# Shaping a nanobody against an AraC/XylS-type domain

The target is an HTH AraC/XylS-type domain-containing protein from Paenibacillus.

Target sequence: MREIQSKYGLQDLICWMDVIIQKWMEQTRKEMGEKKSNKLVEQVKHYVEMNYAEEISFEAIAKGLFVHPKYLSQLFKRVTGENFVSYVNGYRIQRAMELLQSGHYMVYEVSEMTGFRNATYFSQVFKMLTGKSPSEVG

Starting nanobody, numbered sequentially rather than by an antibody scheme: QVQLQESGGGLVQAGGSLRLSCAASGSISESDALGWYRQAPGKQREFVAISYFDMTKYAGSVKGRFTISRDNAKNTVYLQMNSLEPEDTAVYYCNVNTPEGSYWGQGTQVTVSA

Predicted structure:
């Protein structure tokens, strides 16, 4: 303390401590925000994993997490790199591939089992994401 | 219900360009699969191009010459056709596949003269 005052004034020390405290508070705020954001996104992913075969309402998910849908949508895109509907369709197509490869189901059955209400849309999305039509796999 | 109207077809010389437009009566979203198909006289309708989010795919015969694009704010999908050949002569159809249904336009004629 005495050596610090001999090289620097007391006001300079107070300024440096304030700067350090402000930077520490900002870093802590950022880290807590990132942890909360990752938690919200993992909860959305878990909801999709458990409910993909059913109608999914993004607005209902956001309501259950006590966040605005626009905020959650932007957050999901920022953290995962993809739009929520794209994520859901990707997960559904992955499950559809497994079901088709089992050899036990017709294409229209797999479409319904994975939450697609429109079999033509299912087939188009499947081909876009896998490079093959559903009939080429099953 | 989505109604689709194609425009921009016509007669063009080989090596020329055309831009087809397809206006939708309802909202188009990134999750909709938007496509172009064509049918030449005496042939079956064939795939040309499709767009889904930021992904696109093309038939081998048009790859590098045709570009599909979309303007969701205008509810419109486009097909830019460059380096046209007589074999590209066909009726071109717009197609929109949504989670709820599949919709087609009435077609627009493209004729490429030698």
């Amino acid at each position: 303390m005495r050596e610090i005052q001999s090289k620097y004034g007391l006001q300079d020390l107070i300024c440096w401590m304030d700067v350090i405290i402000q930077k520490w508070m900002e870093q802590t705020r950022k880290e807590m925000g990132e942890k909360k954001s990752n938690k919200l996104v993992e909860q959305v992913k878990h909801y999709v994993e458990m409910n993909y075969a059913e109608e999914i309402s993004f607005e209902a998910i956001a309501k259950g997490l006590f966040v605005h849908p626009k905020y959650l949508s932007q957050l999901f895109k920022r953290v995962t790199g993809e739009n929520f509907v794209s994520y859901v369709n990707g997960y559904r197509i992955q499950r559809a591939m497994e079901l088709l490869q089992s050899g036990h189901y017709m294409v229209y059955e797999v479409s319904e089992m994975t939450g697609f209400r429109n079999a033509t849309y299912f087939s188009q999305v499947f081909k876009m994401l896998t490079g093959k039509s559903p009939s080429e796999v099953g | 219900q989505v109604q689709l109207q194609e425009s921009g077809g016509g007669l063009v010389q080989a090596g020329g360009s055309l831009r087809l437009s397809c206006a939708a009566s309802g909202s188009i979203s990134e999750s909709d699969a938007l496509g172009w198909y064509r049918q030449a006289p005496g042939k079956q309708r064939e795939f040309v191009a499709i767009s889904y989010f930021d992904m696109t795919k093309y038939a081998g015969s048009v790859k590098g010459r045709f570009t599909i694009s979309r303007d969701n704010a205008k509810n419109t999908v486009y097909l830019q056709m460059n380096s046209l050949e007589p074999e590209d002569t066909a009726v071109y159809y717009c197609n929109v596949n949504t989670p709820e249904g599949s919709y087609w336009g009435q077609g627009t004629q493209v004729t490429v003269s030698a």

Every structure and change in binding here is a computed prediction, not a measurement.

## The loop contacts, from target Asn83 to Met128

The first trial makes two substitutions in the nanobody, Tyr52Trp and Pro99Ala. Tyr52, in the CDR2 loop, hydrogen bonds to the target's Asn89 and rests against its Val125 and Met128, while Pro99, in CDR3, lies against target Tyr121. Once both are replaced, the nanobody is predicted to grip the target far more loosely than the parent sequence, here the starting design. No reliable bound structure emerges. Tryptophan may be too bulky for the tyrosine's site, but either substitution could be responsible.

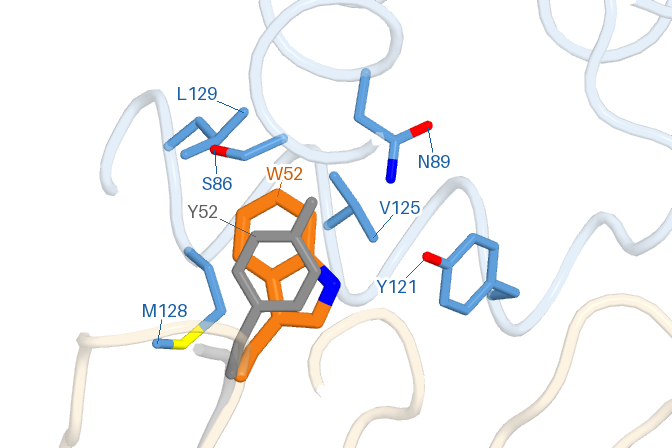
Tyr52Trp overlaid on the parent's pose, with the old side chain in gray, the new one in orange and target residues, including Asn89, Val125 and Met128, in blue. Only one of the repeated predictions is pictured each time, with dashes for its possible hydrogen bonds; the text counts only contacts that most of the models share.

Next comes Ser31Phe in CDR1, where the serine touches target Val85 and hydrogen bonds through its backbone to target Tyr121. The mutant is expected to bind far less avidly than the parent sequence, and its position on the target is uncertain. A ring might seem a good partner for a hydrophobic valine, but there may be no room for one here.

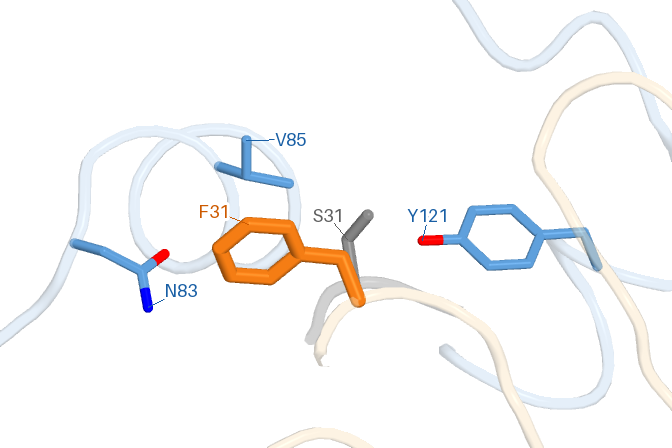
Ser31Phe beside target Asn83, Val85 and Tyr121.

Pro99Gly removes the CDR3 ring that sits against target Tyr121. The computed verdict is a large loss, with no dependable docking arrangement. Proline offers an aromatic neighbor a nonpolar surface and also restrains the backbone. Glycine does neither, which probably costs both contact and loop shape.

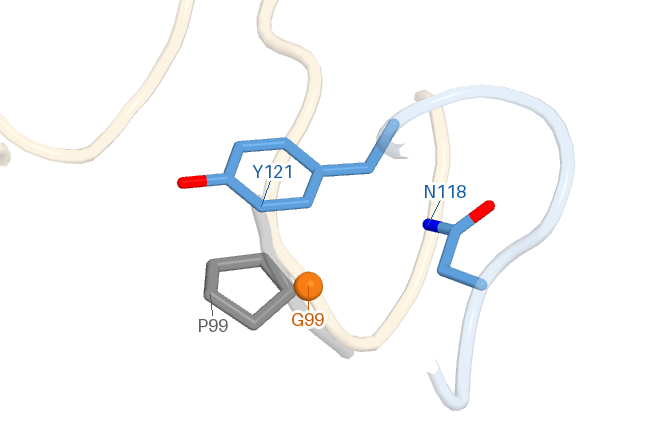
Pro99Gly on the parent's pose, with target Asn118 and Tyr121.

Tyr52Val and Pro99Tyr together shrink the CDR2 residue that reaches target Asn89, Val125 and Met128, and enlarge the CDR3 residue beside target Tyr121. After these substitutions, predicted affinity is far lower, and the new contacts cannot be established. Valine cannot supply tyrosine's side-chain hydrogen bond, and a tyrosine at 99 may crowd the loop, though the trial does not separate these effects.

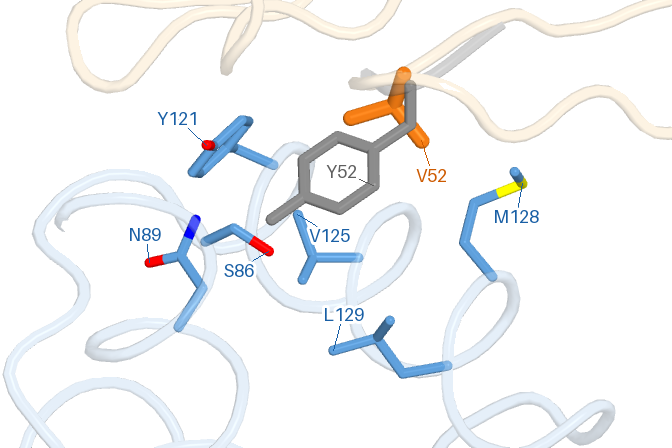
Tyr52Val on the parent's pose, near target Asn89, Val125 and Met128.

Thr98Ile and Pro99Glu alter neighbors in CDR3. The threonine's backbone hydrogen bonds to target Asn118, and the proline meets target Tyr121. Modelled affinity after this pair stands far below that of the parent sequence, with no trustworthy complex to inspect. Isoleucine could in principle keep a backbone bond, so suspicion leans toward the flexible, charged glutamate, although neither is tested alone.

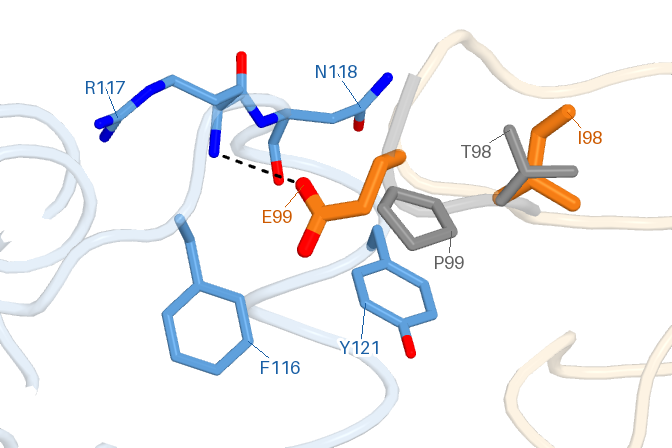
Thr98Ile and Pro99Glu with target Phe116, Arg117, Asn118 and Tyr121.

Tyr52His puts a smaller, more polar ring where the tyrosine spans target Asn89, Val125 and Met128. With this substitution made, the nanobody is expected to hold the target far more loosely than the parent sequence does. It finds no well-defined placement. Because the substitution comes alone, it shows that position 52 matters, perhaps through tyrosine's combination of reach and nonpolar surface.

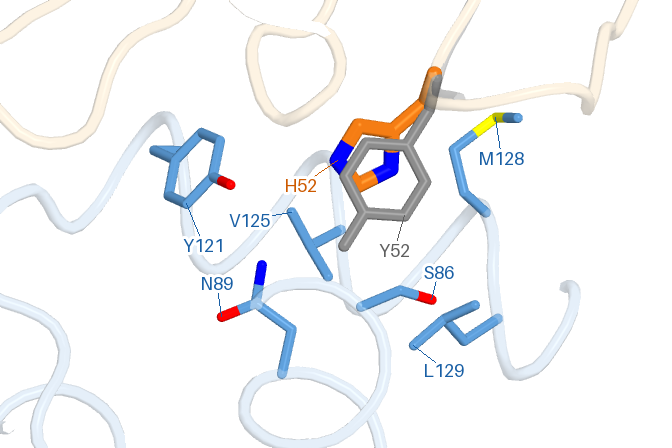
Tyr52His on the parent's pose, among target Asn89, Val125 and Met128.

Tyr52Gln replaces the same tyrosine, this time alongside Ser102Arg, at a CDR3 serine that touches target Thr120. By prediction, the double mutant should bind much less avidly than the parent sequence. Its contacts are unresolved. Glutamine can hydrogen bond but has no aromatic face for target Val125 and Met128, and the long, charged arginine may add a penalty of its own.

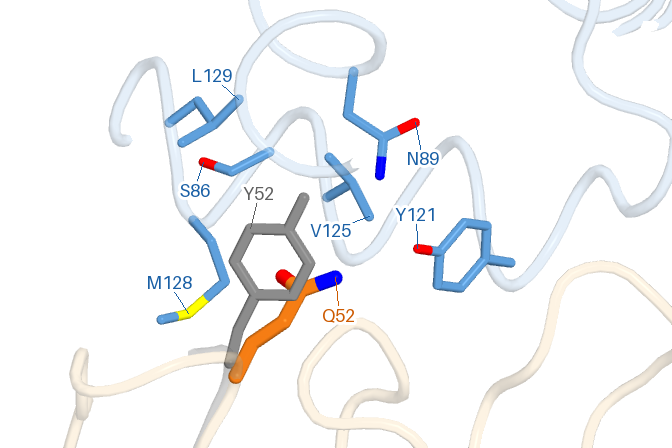
Tyr52Gln on the parent's pose, facing target Asn89, Val125 and Met128.

Asn97Trp and Gly101Tyr bring aromatic rings into CDR3, where the asparagine contacts target Tyr121 and the glycine's backbone bonds to target Asn118. The predicted verdict on the pair is a heavy loss, and no convincing binding mode appears. Crowding is a plausible cause, since both positions already lie against the target with much smaller residues.

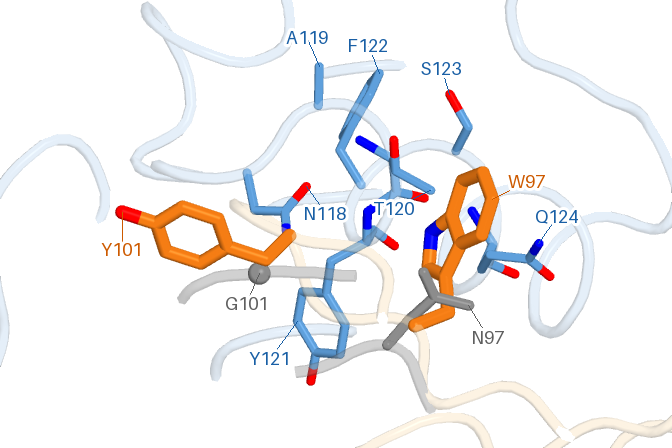
Asn97Trp and Gly101Tyr on the parent's pose, along target Asn118 through Gln124.

Ser31Arg and Phe53Trp enlarge two residues that share a patch. In CDR1, Ser31 meets target Val85 and Tyr121, and in CDR2, Phe53 covers target Asn83, Val85 and Ser86. After both substitutions, computed affinity is much lower, and the nanobody cannot be placed with any certainty. Together with Ser31Phe, this suggests limited space at 31, though the tryptophan may contribute too.

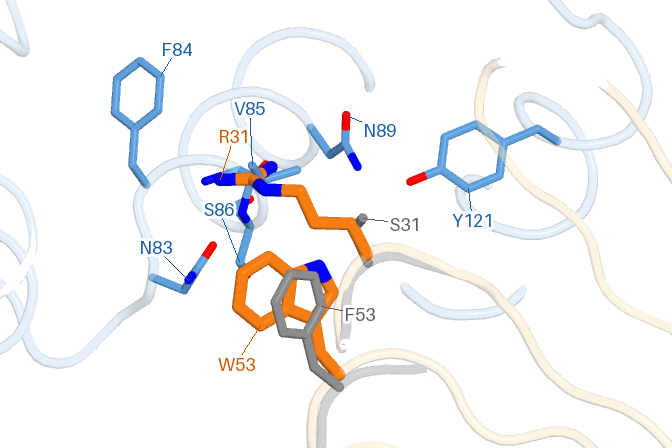
Ser31Arg and Phe53Trp on the parent's pose, with target Asn83, Val85, Ser86 and Tyr121.

## Along the target helix bearing Tyr121 and Gln124

The parent sequence is still the starting design when Ala33Val is tried. This CDR1 alanine only grazes target Tyr121 and Gln124. Predicted affinity after the substitution stands far above that of the parent sequence, and Val33 is carried forward.

The valine nestles against both target residues, although the nanobody's Ile50 loses its contact with target Gln124. The added methyl groups probably fill a gap beside the helix, burying more surface with a compact side chain that has little flexibility to lose.

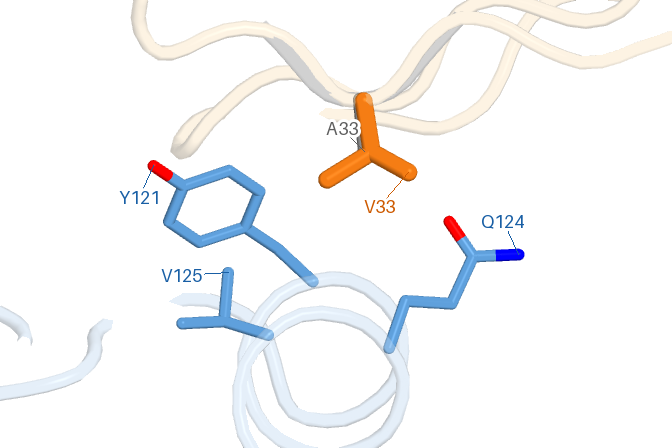
Ala33Val beside target Tyr121, Gln124 and Val125.

Lys57Thr and Gly101Thr follow. In this parent, CDR2's Lys57 leans on target Met128, while CDR3's Gly101 makes only glancing contact with target Asn118. Once both threonines are in, the nanobody is predicted to grip more tightly than the parent sequence, and both are kept.

Thr57 maintains the methionine contact. The backbone of Thr101 hydrogen bonds to target Asn118, and the nanobody's Pro99 gains a backbone-to-backbone bond with that same residue. Threonine may steady CDR3 better than glycine, and a short, uncharged side chain may suit the methionine, but the credit belongs to the pair.

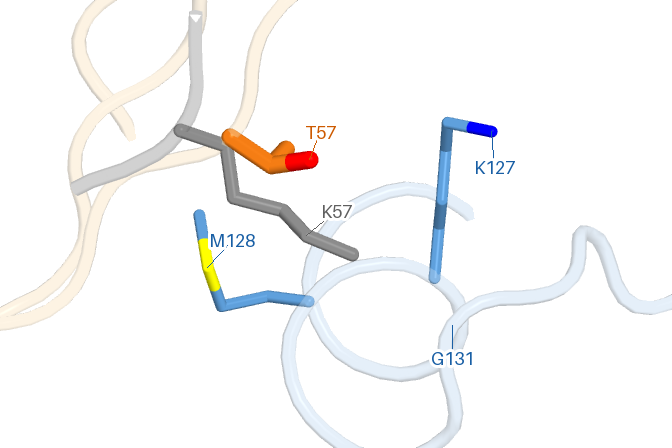
Lys57Thr with target Lys127, Met128 and Gly131.

Thr56Ala and Asn97Ala trim two side chains. Thr56 in CDR2 scarcely reaches target Met128, whereas Asn97 in CDR3 now contacts target Thr120, Tyr121 and Gln124 and hydrogen bonds to the last. The mutant is expected to bind more avidly than the parent sequence, and it becomes the new parent.

Ala56 stays at the margin, Ala97 keeps only the contact with target Tyr121, and the nanobody's Ser102 gains a hydrogen bond to target Asn118. With so much given up at 97, contacts alone do not explain the gain. A smaller residue may let CDR3 settle or avoid the cost of burying an amide, and Ala56 could also play a part.

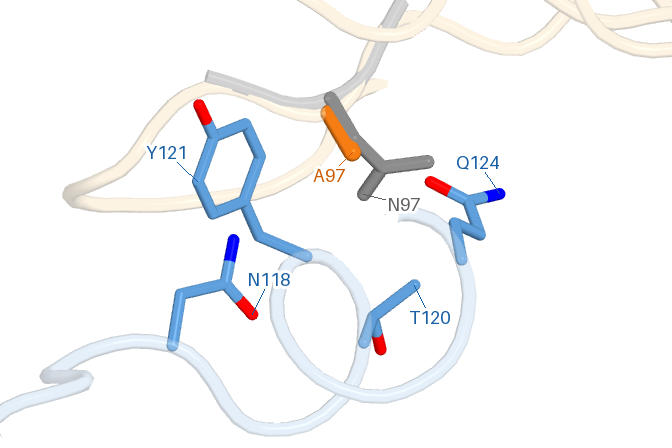
Asn97Ala among target Asn118, Thr120, Tyr121 and Gln124.

## Where CDR2 meets target Met128 and CDR3 meets target Tyr121

Ile50Val and Pro99Val place a valine in each loop. In the current parent, Ile50 touches target Met128 and, once again, target Gln124. Pro99 rests on target Tyr121 and shares a backbone bond with target Asn118. The modelled verdict is a loss, so the parent sequence stays.

Val50 only brushes the methionine, and Val99 keeps the tyrosine contact but drops the backbone bond. The nanobody's framework residue Phe47 also parts from target Lys127. Shorter reach at 50 and altered loop geometry at 99 are both plausible causes.

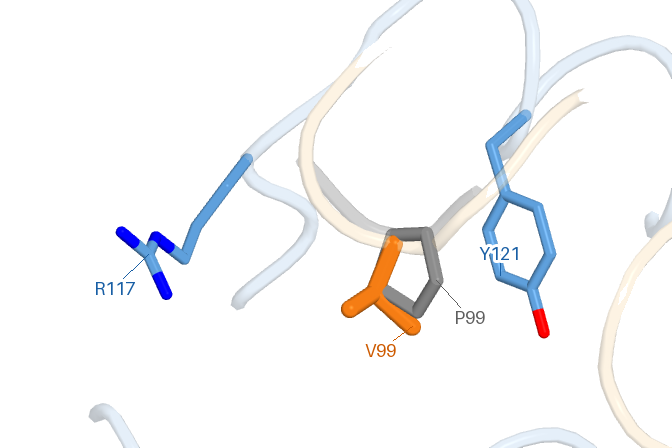
Pro99Val beside target Arg117 and Tyr121.

Tyr52His returns on this newer parent, whose tyrosine still bonds to target Asn89 and lies against target Val125 and Met128. After the substitution, predicted affinity is lower, and the histidine is not kept.

This time the modelled complex holds together. His52 retains the tyrosine's partners, the nanobody's Ile50 gains contact with target Lys127, and its Phe53 with target Val85. These contacts do not account for the decline, though the smaller, more polar ring may make the same interactions less well. The substitutions already carried forward may explain why the drop is milder than before.

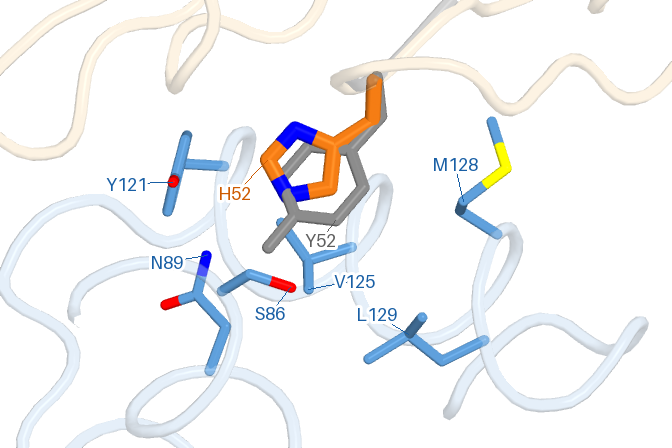
Tyr52His with target Asn89, Val125 and Met128.

Another trial combines Tyr52His with Ala97Pro, changing that same CDR2 tyrosine and the CDR3 alanine that touches target Tyr121. Computed affinity after the pair stands far below that of the parent sequence, and no credible bound arrangement remains. Histidine alone does less harm on this parent, so the proline appears to add the extra damage, possibly by removing a backbone NH and bending the base of CDR3.

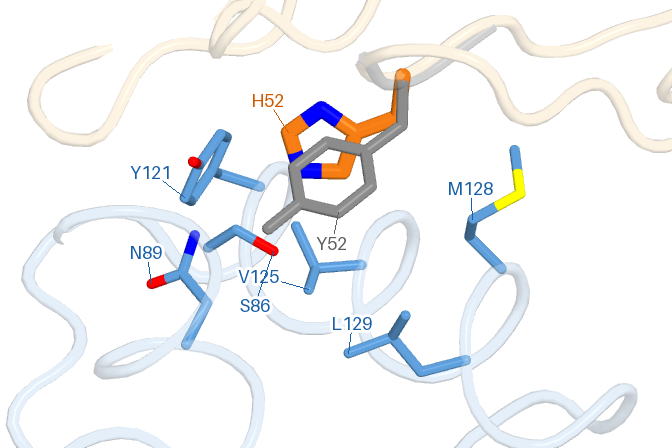
Tyr52His overlaid on the parent's pose, near target Asn89, Tyr121, Val125 and Met128.

## The interface as a whole

The best design carries Ala33Val, Thr56Ala, Lys57Thr, Asn97Ala and Gly101Thr. It is predicted to bind far better than the starting nanobody, through a confidently modelled interface.

Final sequence: QVQLQESGGGLVQAGGSLRLSCAASGSISESDVLGWYRQAPGKQREFVAISYFDMATYAGSVKGRFTISRDNAKNTVYLQMNSLEPEDTAVYYCNVATPETSYWGQGTQVTVSA

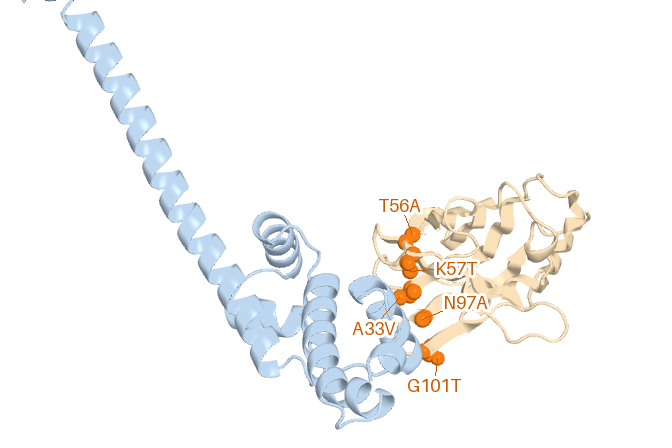
The final complex, with the target in pale blue, the nanobody in pale orange and side chains that differ from the start as orange spheres.

The predictions favor a close, largely nonpolar fit along the target's Tyr121, Gln124, Val125 and Met128. On the nanobody, valine at 33 is the clearest lesson, since it is the only gain traced to a single substitution. Tyrosine is preferred at 52, where it covers hydrophobic surface while reaching target Asn89. Alanine at 56 and 97 and threonine at 57 are favored as members of pairs, and isoleucine at 50 reaches the helix better than valine. The nanobody's Tyr37 and Asn95 add hydrogen bonds to target Gln124, though neither is varied.

At the target's Arg117 and Asn118 loop, the predictions favor a CDR3 shaped for hydrogen bonding. The nanobody's Thr98, Pro99 and Thr101 engage the asparagine through their backbones, Ser102 bonds to it too, and the untested Glu100 forms a salt bridge with the arginine. Proline looks worth keeping at 99, as every variant without it fares worse.

The predictions argue against replacing the nanobody's Tyr52 or Pro99, putting proline at 97, or adding bulk at 31. They also caution against larger side chains such as tryptophan at 53 or 97, tyrosine at 101 and arginine at 102, though that evidence comes only from paired substitutions. This target appears to reward compact residues that fill small gaps while leaving the loops' backbone bonds intact.